# Fitting a nanobody to a glutamine amidotransferase

How can one small protein suit a surface that is greasy, charged and polar within a short span? This site on a glutamine amidotransferase from the Terrabacteria group sets helical leucines beside acidic and basic side chains, next to a strand bearing aromatic rings and an amide. A nanobody must cover the nonpolar patches while finding partners for the polar groups it buries.

All structures and binding outcomes here come from computation, and none has been measured.

Target sequence: MPSNRDHLEALREADAIVREEVDKAGLTIWQYFAVVPDFRTTGVREGKHAYDWPCIIRCINTVDVMSAEVPELDWALLKRMTARVTAEVPDICRVCYDLAPKPVGTVEWE

Starting nanobody: QVQLVESGGGLVQAGGSLRLSCAASGSTDYAYQWGWYRQAPGKQRELVAAINRQGKTGYADSVKGRFTLSRDNAKNTVYLQMNSLKPEDTAVYYCNVEGLYDYWGQGTQVTVSS

Numbering is sequential along each chain rather than by an antibody scheme. Residues belong to the binder unless marked as the target's.

In the starting model, the nanobody's CDR1 loop spans the target's helix and strand. CDR2 lies around target Trp30, Tyr32 and Asp15, CDR3 reaches target Leu11, Gln31 and Val107, and framework Leu47 rests on target Val65. Each mutant is made from the best design so far and compared with it.

## Mutant 1

Problem: What happens with Tyr30 to Trp and Gln33 to Thr in CDR1, plus Ala50 to Val and Gln54 to Val in CDR2?

Solution: The calculation disfavors this mutant, and it is dropped. Originally, Tyr30 hydrogen-bonds to target Arg12, Gln33 to target Trp30 and Gln31, and Gln54 to target Tyr32. Shorter threonine and nonpolar valine may forfeit some of these bonds, but no reliable pose emerges to confirm it.

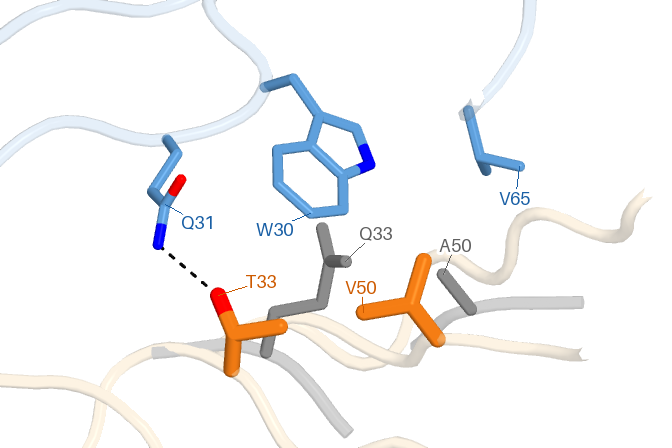
Gln33 to Thr and Ala50 to Val near target Trp30, Gln31 and Val65, with old side chains gray, new ones orange and target residues blue. The close-ups each come from a single predicted structure, whose polar contacts are dashed; a bond that most other predictions lack is treated as absent in the text.

## Mutant 2

Problem: How do Asn52 to Gln, Gln54 to Tyr and Thr57 to Ile in CDR2 fare with Gly99 to Arg in CDR3?

Solution: They are far inferior by the score. Asn52 normally lies against target Trp30 and hydrogen-bonds to its backbone, a fit that a longer amide could spoil. The mutant's placement is uncertain, and any of the mutations could be responsible.

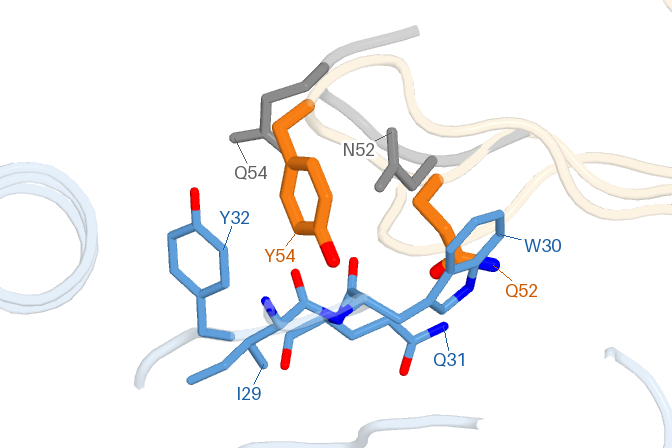
Asn52 to Gln and Gln54 to Tyr, laid onto the earlier pose beside target Trp30, Gln31 and Tyr32.

## Mutant 3

Problem: What follows from Tyr30 to Lys and Asn52 to Trp?

Solution: The pair is strongly disfavored by the calculation, with no dependable pose. Lysine brings positive charge where the tyrosine meets target Leu8 and Arg12, while tryptophan replaces a compact backbone partner with a bulky ring. Either could be costly.

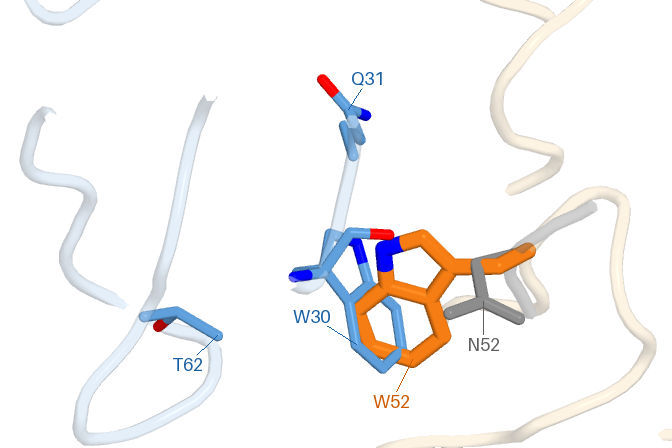
Asn52 to Trp, laid onto the earlier pose near target Trp30, Gln31 and Thr62.

## Mutant 4

Problem: What does Leu100 to Asn do in CDR3?

Solution: The score is essentially unchanged, and leucine stays. Leucine rests against target Leu11, whereas asparagine only grazes it, suggesting that this nonpolar contact contributes little as it stands.

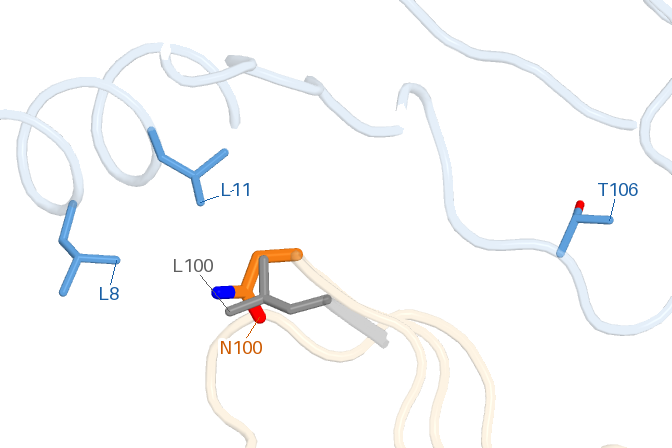
Leu100 to Asn beside target Leu8, Leu11 and Thr106.

## Mutant 5

Problem: What is the effect of Tyr30 to Trp, Ala50 to Thr, Arg53 to Gln and Leu100 to His?

Solution: By the score, the result is much inferior. Arg53 in CDR2 forms a salt bridge with target Asp15, which neutral glutamine cannot reproduce. That is a plausible cost, though the model cannot place this mutant with confidence.

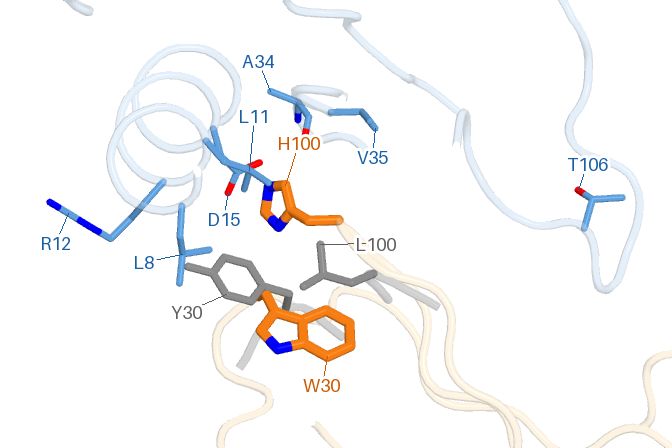
Leu100 to His and Tyr30 to Trp near target Leu8, Leu11, Arg12 and Asp15.

## Mutant 6

Problem: How does the design respond to Gln33 to Asn and Gly99 to Leu?

Solution: The calculation heavily disfavors it and settles on no clear pose. Asparagine keeps the amide but may fall short of target Trp30 and Gln31. Gly99 has no lasting target contact, yet replacing it could restrict the shape of CDR3.

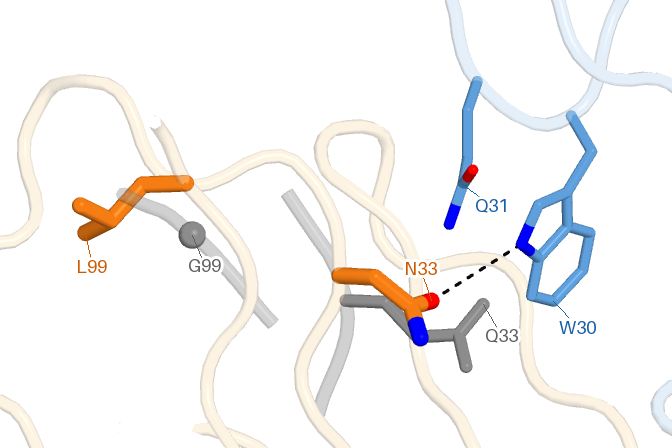
Gln33 to Asn and Gly99 to Leu near target Trp30 and Gln31.

## Mutant 7

Problem: What comes of Ile51 to Glu, Asn52 to Ser, Tyr59 to Gly and Tyr101 to Thr?

Solution: This combination is inferior by the score, and its position on the target is unresolved. It replaces the backbone-bonding Asn52 and the ring that touches target Val107. Ile51 and Tyr59 only skim the target, so changing them might instead unsettle CDR2 itself.

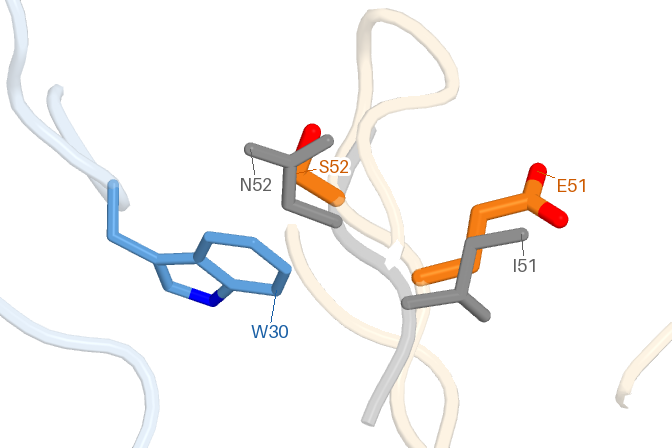
Asn52 to Ser and Ile51 to Glu near target Trp30.

## Mutant 8

Problem: Does Trp34 to Met in CDR1 make a difference?

Solution: The calculation is about indifferent, so tryptophan remains. Neither side chain keeps a contact with the target, and the exchange of one hydrophobic residue for another appears tolerated.

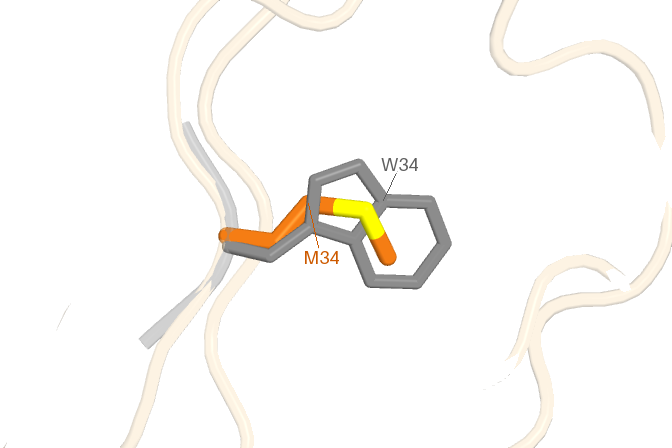
Trp34 to Met, with no target residue close enough to be drawn.

## Mutant 9

Problem: How does CDR2 take Ala50 to Phe, Gln54 to His, Lys56 to Arg and Gly58 to Met?

Solution: These mutations are sharply disfavored by the calculation. Ala50, Lys56 and Gly58 all border target Trp30, so enlarging them together may crowd its ring. Without a trustworthy pose, this remains conjecture.

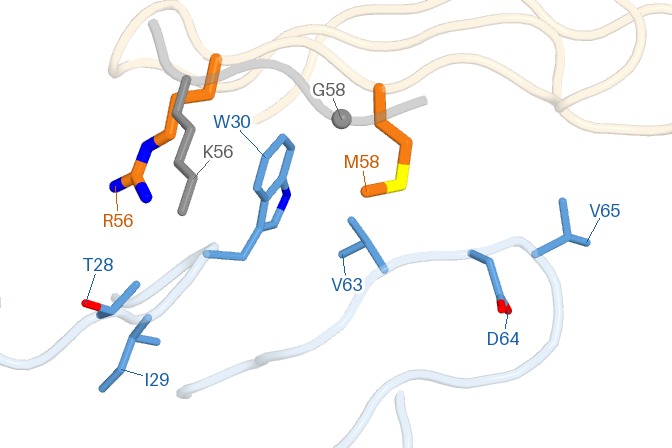
Gly58 to Met and Lys56 to Arg near target Trp30, Asp64 and Val65.

## Mutant 10

Problem: What does Tyr32 to His do in CDR1?

Solution: It is favored by the calculation and carried forward. Tyrosine lies against target Gln31 and Phe33. Histidine keeps the Phe33 contact and hydrogen-bonds to target Gln31, although Gln33 loses its own bond to that residue. A smaller ring with polar nitrogens seems to suit this meeting of an amide and an aromatic side chain.

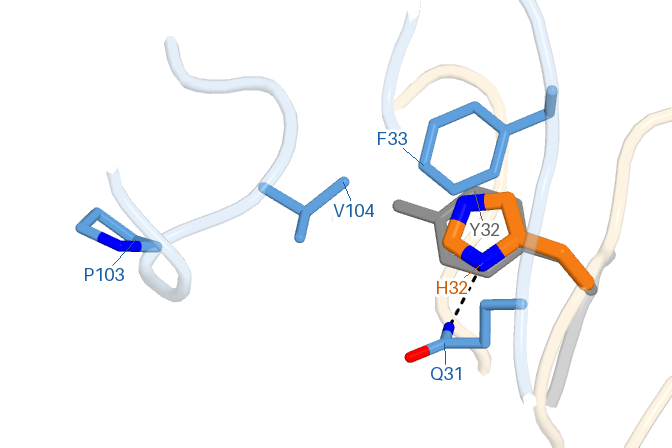
Tyr32 to His beside target Gln31, Phe33, Pro103 and Val104.

## Mutant 11

Problem: What happens with Leu100 to Tyr and Tyr101 to His?

Solution: The pair is superior by the score, giving a new best design so far. Where leucine meets target Leu11, Tyr100 covers target His7, Leu8 and Leu11 and hydrogen-bonds to His7. His101 only brushes the target, so Tyr100 is the likelier contributor, though it is not tested alone. Meanwhile, Tyr30 trades contact with target Arg12 for a bond to the backbone of target Ala34, and Arg53 loses a backbone bond to target Tyr32.

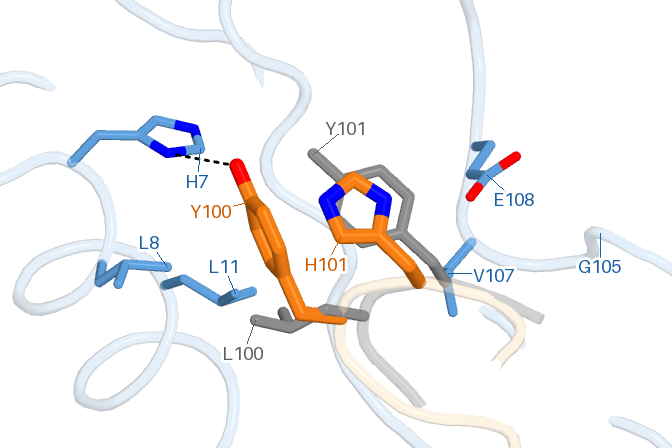
Leu100 to Tyr and Tyr101 to His near target His7, Leu8, Leu11, Val107 and Glu108.

## Mutant 12

Problem: How do Gln33 to Asn, Ala50 to Gly, Asn52 to Arg and Tyr100 to Lys fare?

Solution: The calculation strongly disfavors them and yields no credible pose. Gln33 and Asn52 hydrogen-bond to the target's strand, and Tyr100 to its helix, so both areas are disturbed at once. Lysine's charge may also be poorly suited to the target's leucines.

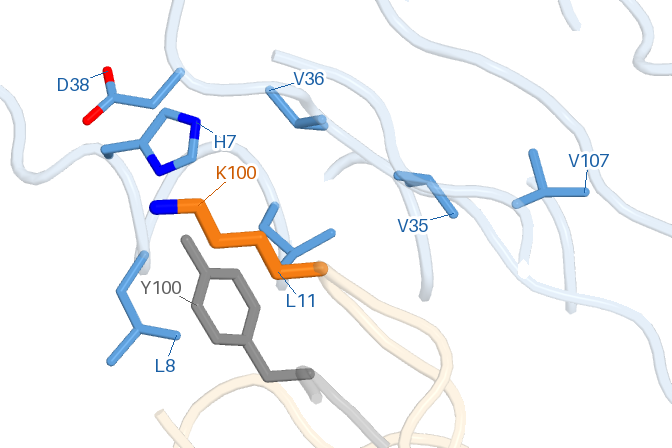
Tyr100 to Lys near target His7, Leu8, Leu11 and Asp38.

## Mutant 13

Problem: What follows from Ser27 to Glu, Tyr30 to Val, Ile51 to Met and His101 to Arg?

Solution: This mutant is superior by the score, and all its mutations are kept. Glu27 reaches target Leu8, which serine does not. Val30 gives up tyrosine's contacts with target Asp15 and Ala34 but fits against target Leu11 and Arg12. Met51 and Arg101 stay peripheral.

His32 and Arg53 recover hydrogen bonds to target Gln31 and the backbone of target Tyr32, respectively, while Gln54 loses its close packing with the latter. CDR1 may sit better on the helix, but no single mutation can take the credit.

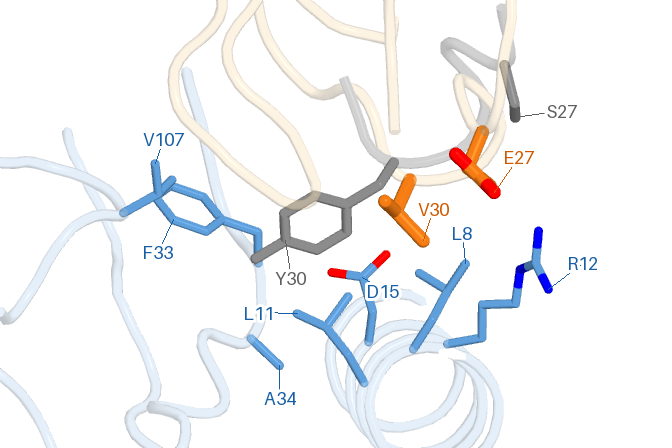
Tyr30 to Val and Ser27 to Glu near target Leu8, Leu11, Arg12 and Asp15.

## Mutant 14

Problem: What is the effect of Asp29 to Tyr in CDR1?

Solution: This single mutation is far inferior by the score. Tyrosine still touches target Arg12 but cannot keep aspartate's salt bridge to it. Val30 also loses that arginine, and Tyr100 its bond to target His7. A new backbone hydrogen bond to target Arg19 and a salt bridge from Arg101 to target Glu110 do not compensate, suggesting that the acid helps hold the binder in register.

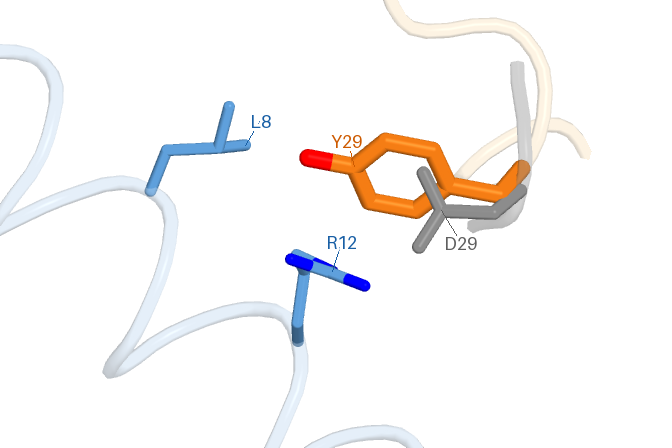
Asp29 to Tyr beside target Leu8 and Arg12.

## Mutant 15

Problem: What comes of His32 to Tyr, Met51 to Ile, Asn52 to Leu and Tyr100 to Leu?

Solution: The calculation disfavors the set by a wide margin. The new side chains at 32, 52 and 100 keep nonpolar contacts but lose the hydrogen bonds to target Gln31, the Trp30 backbone and His7, respectively. Gln33 switches its bond from target Trp30 to Gln31. Packing alone seems a poor substitute for these polar pairings.

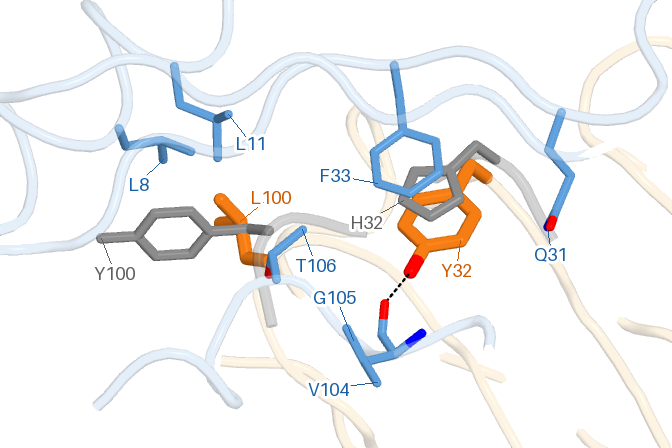
Tyr100 to Leu and His32 to Tyr near target Leu8, Leu11, Gln31 and Phe33.

## Mutant 16

Problem: How does Asp29 to Tyr fare alongside Arg53 to Phe?

Solution: By the score, it is greatly inferior. Tyr29 holds no contact, and Phe53 lies against target Arg19 and Tyr32. The salt bridges to target Arg12 and Asp15 both vanish. Since Asp29 to Tyr is costly alone, the share due to Phe53 is unknown.

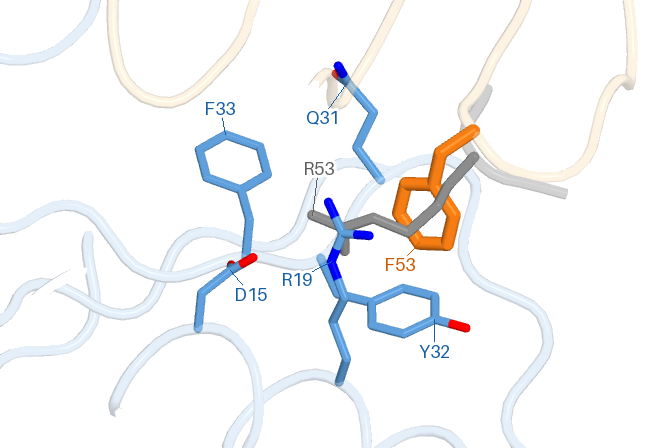
Arg53 to Phe near target Asp15, Arg19 and Tyr32.

## Mutant 17

Problem: What does Gly58 to Ile do in CDR2?

Solution: The two designs are roughly level by the score, and glycine is retained. Isoleucine settles against target Trp30 and Val65, which glycine hardly reaches. The contacts do not explain why this brings no gain.

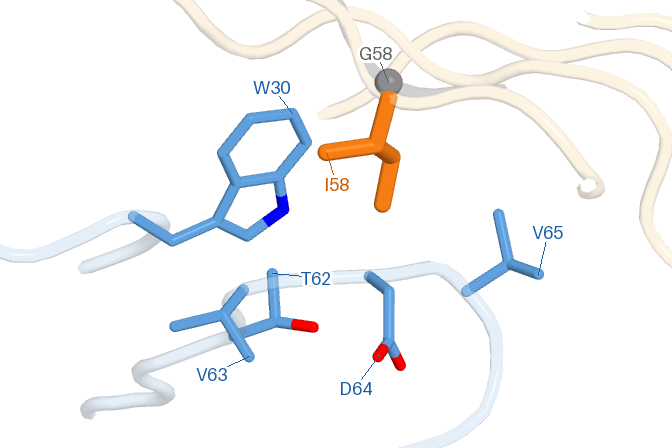
Gly58 to Ile beside target Trp30, Asp64 and Val65.

## Mutant 18

Problem: What happens with Ala50 to Arg, Arg53 to Gln, Tyr59 to Phe and Tyr100 to Leu?

Solution: The mutant is heavily disfavored by the calculation. Arg50 adds hydrogen bonds to target Thr62 and the backbone of target Val65, while Phe59 remains marginal. Gln53 keeps the backbone bond to target Tyr32 but lacks the salt bridge to target Asp15, and Leu100 loses target His7. These losses probably outweigh the additions.

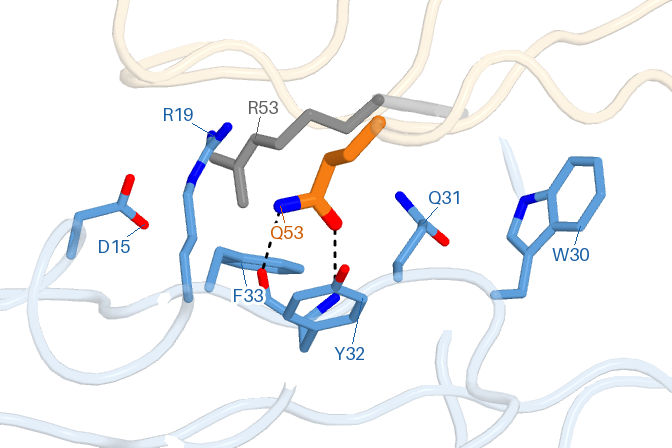
Arg53 to Gln near target Asp15, Arg19 and Tyr32.

## Mutant 19

Problem: How does the design respond to His32 to Lys and Arg53 to Leu?

Solution: It is far inferior by the score. Lys32 takes over the salt bridge to target Asp15, and Leu53 makes only glancing contact. The binder shifts, pulling Val30 off target Leu11 and Arg12 and bringing Asp102 near the like charge of target Glu108. Where the positive charge comes from appears to matter.

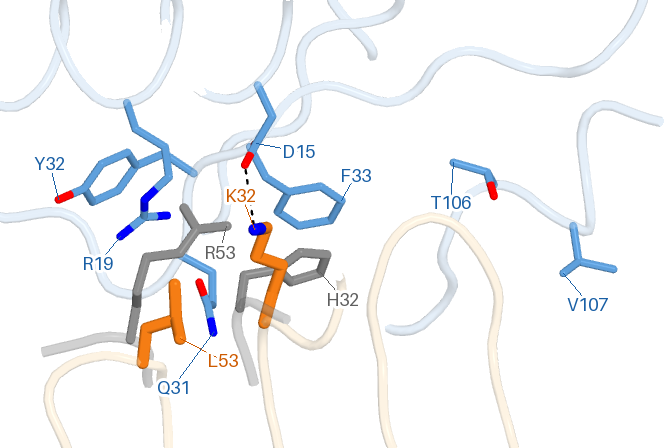
His32 to Lys and Arg53 to Leu near target Asp15, Arg19, Gln31 and Phe33.

## What this target asks of a binder

The overall best is mutant 13, which differs from the start at Glu27, Val30, His32, Met51, Tyr100 and Arg101. It is far superior to the start by the score, and its predicted interface is moderately confident.

Final nanobody: QVQLVESGGGLVQAGGSLRLSCAASGETDVAHQWGWYRQAPGKQRELVAAMNRQGKTGYADSVKGRFTLSRDNAKNTVYLQMNSLKPEDTAVYYCNVEGYRDYWGQGTQVTVSS

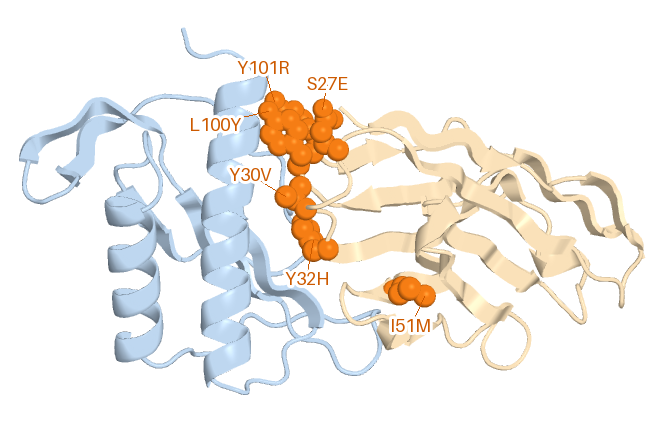
The final complex, with the target pale blue, the binder pale orange and side chains that differ from the start as orange spheres.

Along the target's helices, the predictions favor an acid at binder position 29 facing target Arg12, and arginine at 53 facing target Asp15, despite nearby target Arg19. They also favor Val30 and Tyr100 over the target's leucines, with the tyrosine bonding to target His7. Only positions 29 and 32 show a clear effect when mutated alone, so the other preferences are less certain.

Along the target's strand, they favor side chains that fit closely and hydrogen-bond: His32 and Glu98 to target Gln31, Gln33 and Asn52 to target Trp30, and Gln54 to target Tyr32. At the target's loops, the final model pairs Glu98 with target Lys102, Asp102 with target Glu108 through a backbone bond, and Leu47 with target Val65.

The predictions argue against giving up or relocating the helix salt bridges, trading hydrogen-bonding side chains for purely greasy ones, and enlarging several residues around target Trp30 at once. Every mutant that replaces Asn52 or Gln33 is disfavored, though always with other mutations present. Added contact alone, as at position 58, brings no predicted benefit.